User: Which surface of the target, a response regulatory domain-containing protein from the Bacteroidota/Chlorobiota group, does this 64-residue minibinder cover?

Target: MSKDTVLVVEDDQLLREVIEDLLQIYEIKVKTVGSSIEADAWLEAHIPDIIICDLFLPTESGIQWLNKVSDRLIKRNSSVILLSADHQRTDEMLKDGPISPLVKHQLKKPFKNDELVRLINLLQVNT

Starting binder: SEHPRRVVARVVDAVSQLGLYGGPLAEFLVRKRIYVLVPEATPEEFEAMVREVMRRLAERKRAQ

Computed backbone of the complex, before any changes:
């Protein structure tokens, strides 16, 4: 099973579309979804190598959702990247939850230059 | 389709979130997004929107 698919969970549609365009330019296989509900549907048939997930989703926190799906991600040894805005705190949100060992990085928006692409490439080499 | 001024603002916000403020990559993403969001734009309207987005991205870079 391929380990090169990236799942992006981001509720801002235009941001999702620009992220998808960027990753496609770098030939990174990507699926983007706007909610945990859409992500759950996709996970029924696929398991990503890397999940990029916003801390806040329309119906629940991204960390709460990630903890709920963590068994599948642990089995695949997926890597998790959290997206946050300025002034968001994640240390207590991650505390002792089952997703915590899979969280490899946190990126703050706006991203620095090619930071997202560089990170994905590093994680794909190590998985 | 969405009103051109709103499209410009939204594209500026999304592209800047990626840390892109100019250059060929930023312009490619901007053009692709405007083309999808305003498929009815005339060539003149399209280029005007691209120019405005690129101008506002540069302005945001200078404000940092």
């Amino acid at each position: 099973m391929s380990k090169d698919t990236v799942l992006v969970v981001e509720d801002d549609q235009l941001l999702r579309e620009v992220i998808e365009d960027l990753l496609q330019i770098y030939e990174i296989k990507v699926k983007t979804v706007g909610s945990s509900i859409e992500a759950d549907a996709w996970l029924e048939a696929h398991i990503p190598d890397i999940i990029i997930c916003d801390l806040f989703l329309p119906t629940e926190s991204g960390i709460q959702w990630l903890n709920k799906v963590s068994d599948r991600l642990i089995k695949r040894n997926s890597s998790v990247i959290l997206l946050s805005a300025d002034h968001q705190r994640t240390d207590e949100m991650l505390k002792d939850g089952p997703i915590s060992p899979l969280v490899k990085h946190q990126l703050k928006k706006p991203f620095k230059n090619d930071e997202l692409v560089r990170l994905i490439n590093l994680l794909q080499v190590n998985t | 389709s969405e009103h051109p001024r709103r499209v410009v603002a939204r594209v500026v916000d999304a592209v800047s979130q990626l840390g892109l403020y100019g250059g060929p990559l930023a312009e490619f993403l901007v053009r692709k997004r405007i083309y999808v969001l305003v498929p009815e734009a005339t060539p003149e309207e399209f280029e005007a929107m691209v120019r405005e987005v690129m101008r506002r991205l540069a302005e945001r870079k200078r404000a940092q």

Expert: It covers a helical face where the target's hydrophobic L14, L15, V18, L22 and I25 lie beside acidic E17 and D21, along with the loop around target F111. The binder meets this surface with two helices and their connecting loop. All structures and binding outcomes here are computational estimates, with no measurement behind them. Each variant is built on and compared with the reference, the best design so far.

User: What does Q17→R + F28→R + K32→L do to the starting design?

Expert: Binder Q17, in the first helix, touches target L15 and forms a backbone hydrogen bond with F111. In the second helix, F28 rests on target I25 and K32 makes a salt bridge with target D21. The result is a large predicted loss, with no reliable placement of the binder. Removing the salt bridge may contribute, but the edits cannot be separated.

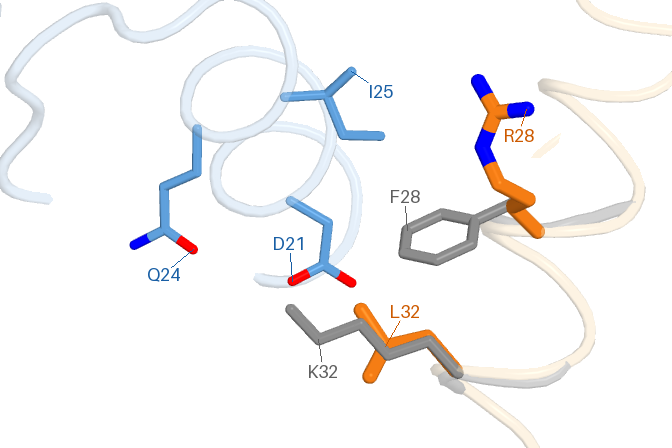
K32→L and F28→R overlaid on the earlier pose near target D21, Q24 and I25, with old side chains gray, new ones orange and target residues blue. Only one of the repeated predictions is pictured each time, with dashes for its possible hydrogen bonds; the discussion ignores those that don't recur across predictions.

User: What about K32→Y alone?

Expert: This replaces the lysine paired with target D21. Predicted binding is greatly reduced, and no dependable complex emerges. Tyrosine lacks the positive charge, which suggests that charge pairing matters here.

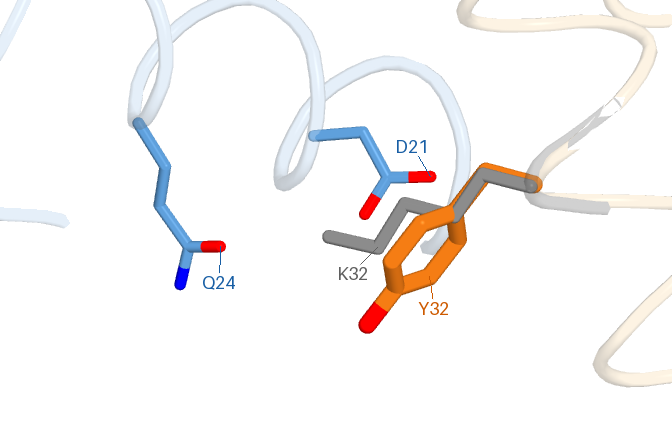
K32→Y overlaid on the earlier pose, beside target D21 and Q24.

User: And L37→F?

Expert: Binder L37, in the second helix, lies against target L14. The calculation strongly disfavors the edit and leaves the binder's position uncertain. A rigid ring may not fit where the branched leucine sits.

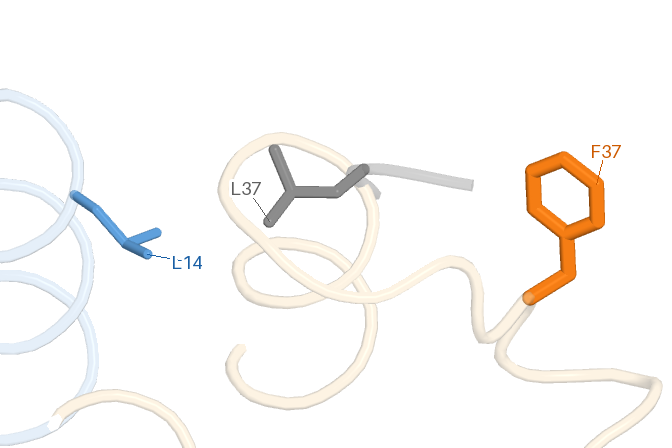
L37→F superimposed on the earlier pose, next to target L14.

User: How does V8→I + A14→Y + K32→L fare?

Expert: In the binder's first helix, V8 has no lasting target contact and A14 touches target L14, while K32 pairs with target D21. Predicted binding falls sharply, without a trustworthy pose. Crowding at binder position 14 and the missing charge are both plausible causes.

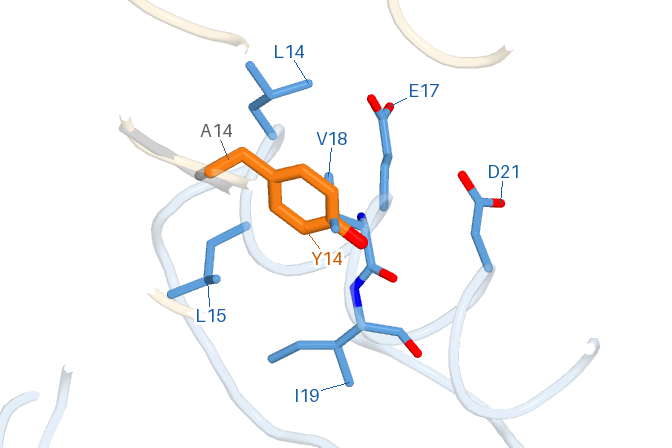
A14→Y overlaid on the earlier pose, among target residues including L14, L15 and V18.

User: What happens with A14→N?

Expert: The alanine's methyl group sits against target L14. Replacing it brings a large predicted loss, and the new contacts cannot be read reliably. Asparagine is bigger and polar, probably a poor match for a close hydrophobic contact.

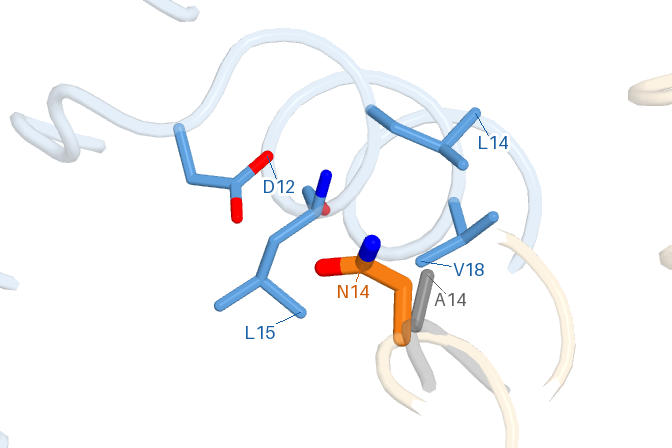
A14→N with target D12, L14, L15 and V18.

User: And with Q17→E?

Expert: The glutamine touches target L15 and bonds to F111 through its backbone. Glutamate is strongly disfavored by the calculation, with no settled binding arrangement. Since the shape hardly changes, the likely cost is a negative charge beside hydrophobic surface on an already acidic face.

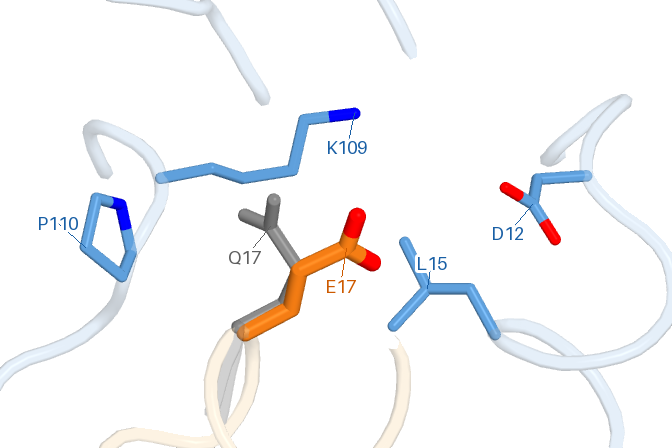
Q17→E superimposed on the earlier pose, near target D12, L15, K109 and P110.

User: What does L18→Y do?

Expert: Binder L18, at the end of the first helix, nestles among target V18, L22 and F111. Predicted binding is much reduced, and the docking becomes uncertain. This hydrophobic pocket may have no room for a larger ring carrying a hydroxyl.

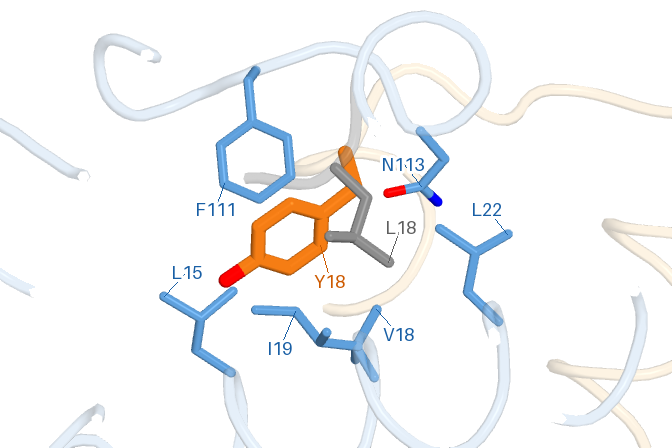
L18→Y amid target residues including V18, L22 and F111.

User: How about R33→K?

Expert: Binder R33, in the second helix, lies along target L14, E17 and V18 and forms salt bridges with E17 and D21. The edit gives a large predicted loss and no credible pose. Charge alone seems insufficient: arginine's broad guanidinium group may span the acids in a way lysine cannot.

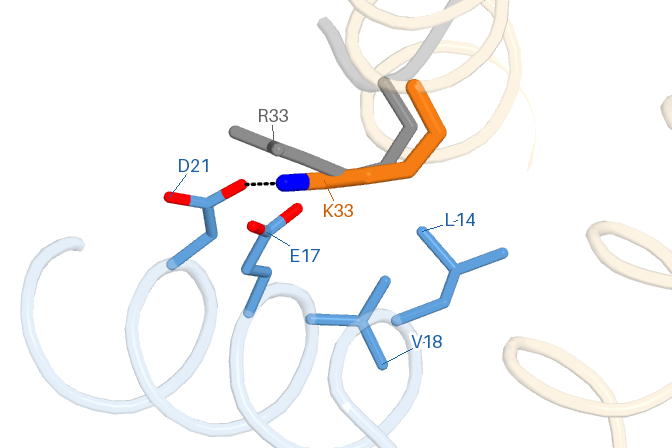
R33→K with target L14, E17, V18 and D21.

User: What comes of S16→W + G19→I + Y21→I?

Expert: Binder S16, in the first helix, and Y21, in the loop, only graze target P110. Loop residue G19 shares a backbone hydrogen bond with target F111. Predicted binding is reduced, and without a reliable structure no single edit can be blamed. The starting design remains the reference.

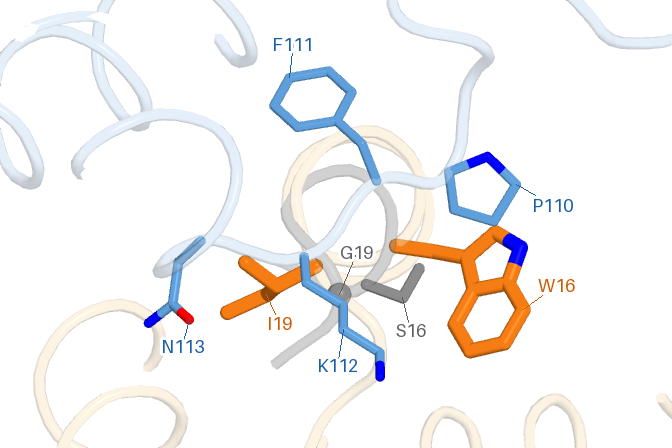
G19→I and S16→W beside target P110, F111, K112 and N113.

User: And G19→R?

Expert: The glycine offers just its backbone bond to target F111. This is a large predicted gain, and the variant becomes the reference. Arginine keeps that bond, lies against target P110, F111 and K112, and hydrogen-bonds to the backbone of P110. The benefit probably comes from covering loop surface that glycine leaves bare.

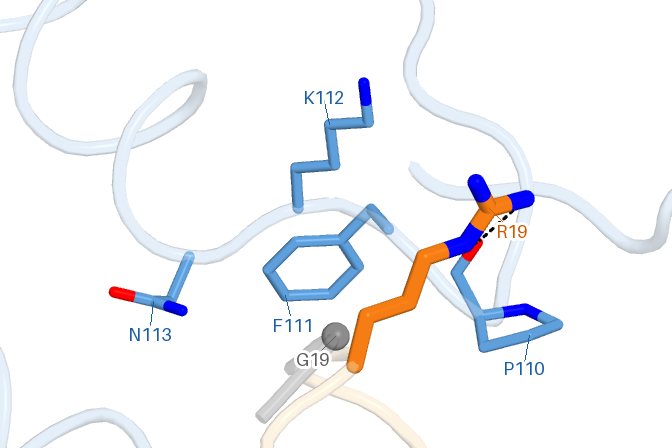
G19→R beside target P110, F111, K112 and N113.

User: With R19 carried forward, what does L37→A do?

Expert: It shortens the leucine that meets target L14, and the calculation disfavors it. Alanine makes no steady contact, and binder L18 also loses touch with target L22. Given the phenylalanine result, this position appears to suit a medium-sized side chain.

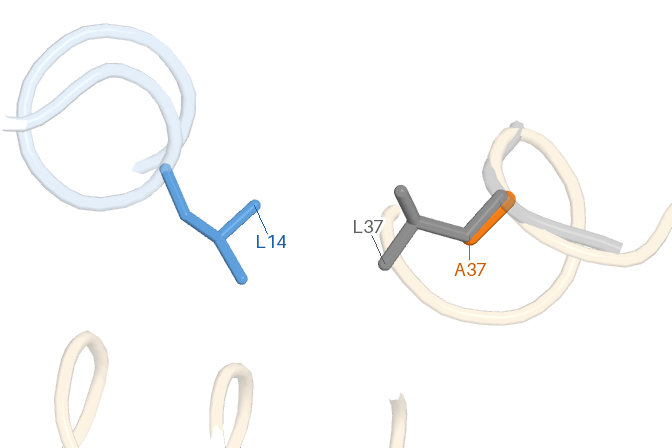
L37→A next to target L14.

User: What about Q17→E + L20→F + L29→M?

Expert: Binder Q17 contacts target L15 and F111, loop residue L20 touches target N113, and L29 in the second helix leans on target D21. The predicted loss is large, with no well-defined complex. Q17→E could account for it, given its earlier effect alone, but the other edits may contribute.

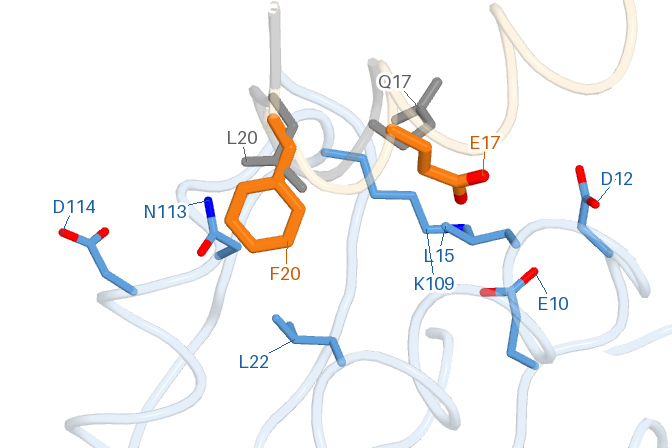
Q17→E and L20→F overlaid on the earlier pose, near target residues including L15, K109 and N113.

User: And L29→F?

Expert: The leucine rests against target D21. Predicted binding is reduced, even though phenylalanine reaches target V18, L22 and I25 as well as D21. The contacts do not explain this loss.

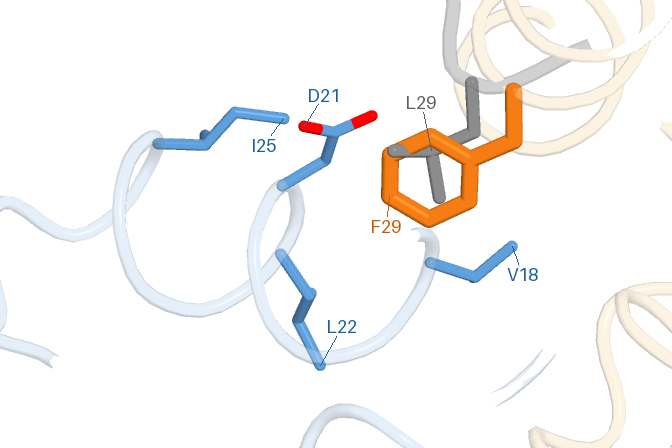
L29→F with target V18, D21, L22 and I25.

User: How does K32→R fare?

Expert: The lysine touches target D21 and forms a salt bridge with it. Arginine is favored by the calculation and joins R19 in the reference. The contacts stay the same, so a better geometry for pairing with the carboxylate is only a possible explanation.

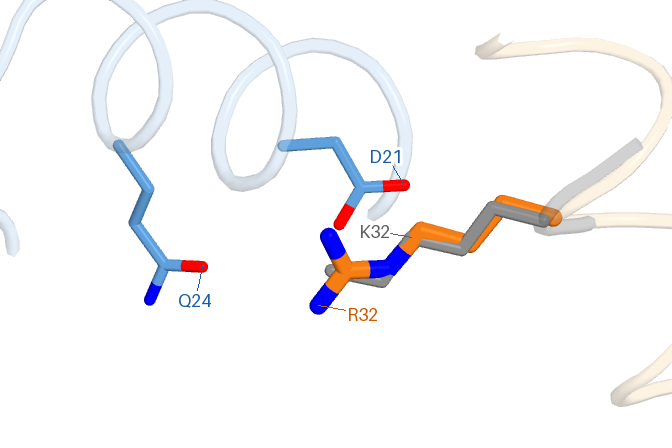
K32→R beside target D21 and Q24.

User: What does Q17→M do?

Expert: The glutamine meets target L15 and the backbone of F111. Predicted binding is essentially unchanged, so the reference keeps Q17. Methionine preserves those contacts and adds target K109 and P110, apparently fitting without a net benefit.

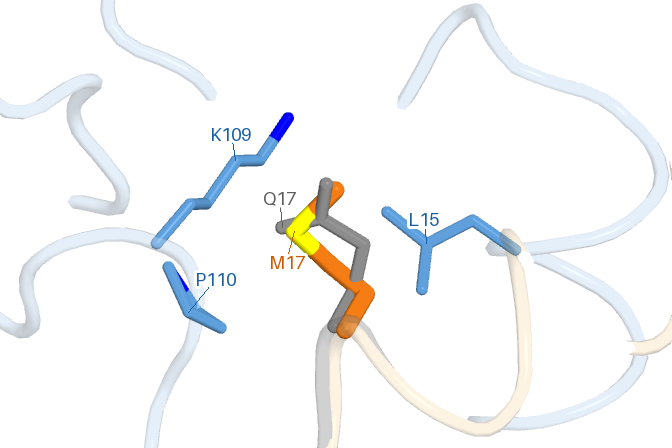
Q17→M with target L15, K109 and P110.

User: And Q17→M + F28→Y + Y35→P?

Expert: Binder Q17 contacts target L15 and F111, F28 touches target I25, and Y35 in the second helix has no stable target partner. Predicted binding is improved, and all three edits enter the reference. M17 again adds target K109 and P110, Y28 stays on target I25, and P35 makes no steady contact. Since methionine alone is neutral, the gain presumably involves one or both other edits, perhaps together with it. The contacts do not show how.

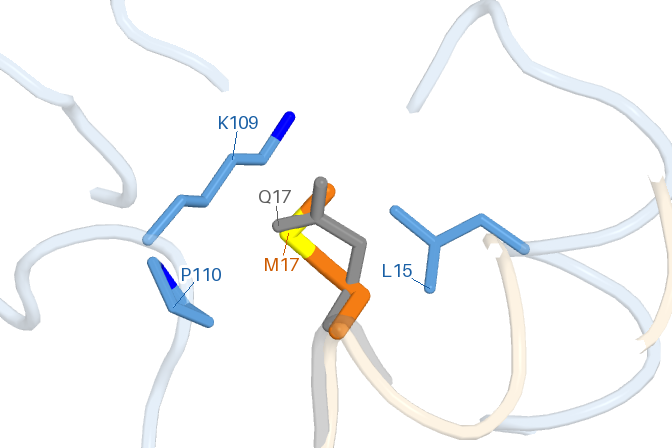
Q17→M in the combined variant, with target L15, K109 and P110.

User: What happens with L18→Y + Y28→L + R33→Y?

Expert: In this reference, binder L18 sits among target V18, L22 and F111, and its backbone hydrogen-bonds with N113. Binder Y28 touches target I25, and R33 bridges target E17 and D21 while lying along L14 and V18. The variant shows a large predicted loss. Y18 retains only target V18, and L28 has no lasting contact. Y33 still touches target L14 and V18 but trades the salt bridges for a hydrogen bond to D21. Binder R19 also loses its backbone bond to target F111. Several anchors seem to be disturbed at once.

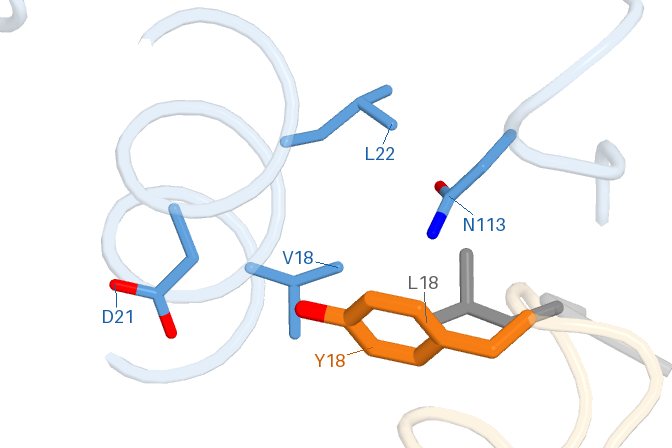
L18→Y with the old binder overlaid on the new pose, near target V18, D21, L22 and N113.

User: And R19→E?

Expert: The arginine covers target P110, F111 and K112 and bonds to the backbones of P110 and F111. Reversing its charge leaves predicted binding about the same, and R19 stays. Glutamate loses the P110 hydrogen bond but keeps the rest, suggesting that packing along the loop matters more than charge.

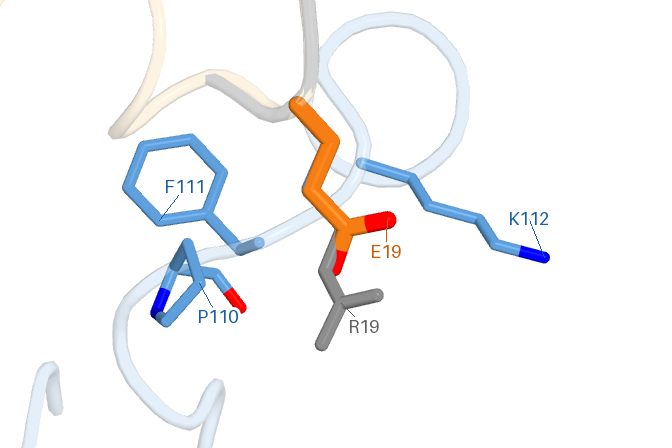
R19→E beside target P110, F111 and K112.

User: Which design comes out best, and what does this target want from a binder?

Expert: The best carries Q17→M + G19→R + F28→Y + K32→R + Y35→P, a large predicted gain over the start, with a confidently modelled interface.

Its sequence: SEHPRRVVARVVDAVSMLRLYGGPLAEYLVRRRIPVLVPEATPEEFEAMVREVMRRLAERKRAQ

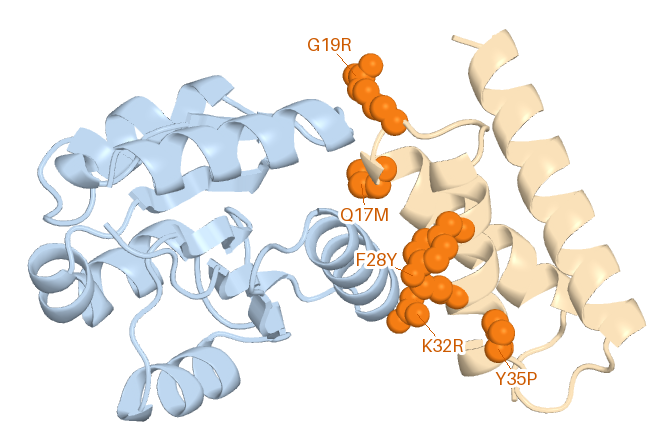
The whole final complex, with the target pale blue, the binder pale orange and side chains that differ from the start as orange spheres.

Against the target's hydrophobic face, the predictions favor closely fitted aliphatic side chains: binder L18 among target V18, L22 and F111, and binder A14 and L37 against target L14. Binder L29 is preferred to phenylalanine despite the ring's wider reach, while the best design keeps an aromatic residue at position 28 over target I25.

At the acidic edge formed by target E17 and D21, they favor arginine at binder positions 32 and 33. Along the target loop, they favor backbone hydrogen bonds to F111 and a long side chain at binder position 19, where arginine and glutamate both serve. Binder position 17 accepts neutral glutamine or methionine.

The calculations argue against glutamate at binder position 17, asparagine at 14, aromatic rings at 18, 29, 32 or 37, trimming L37 to alanine, and replacing R33 even with lysine.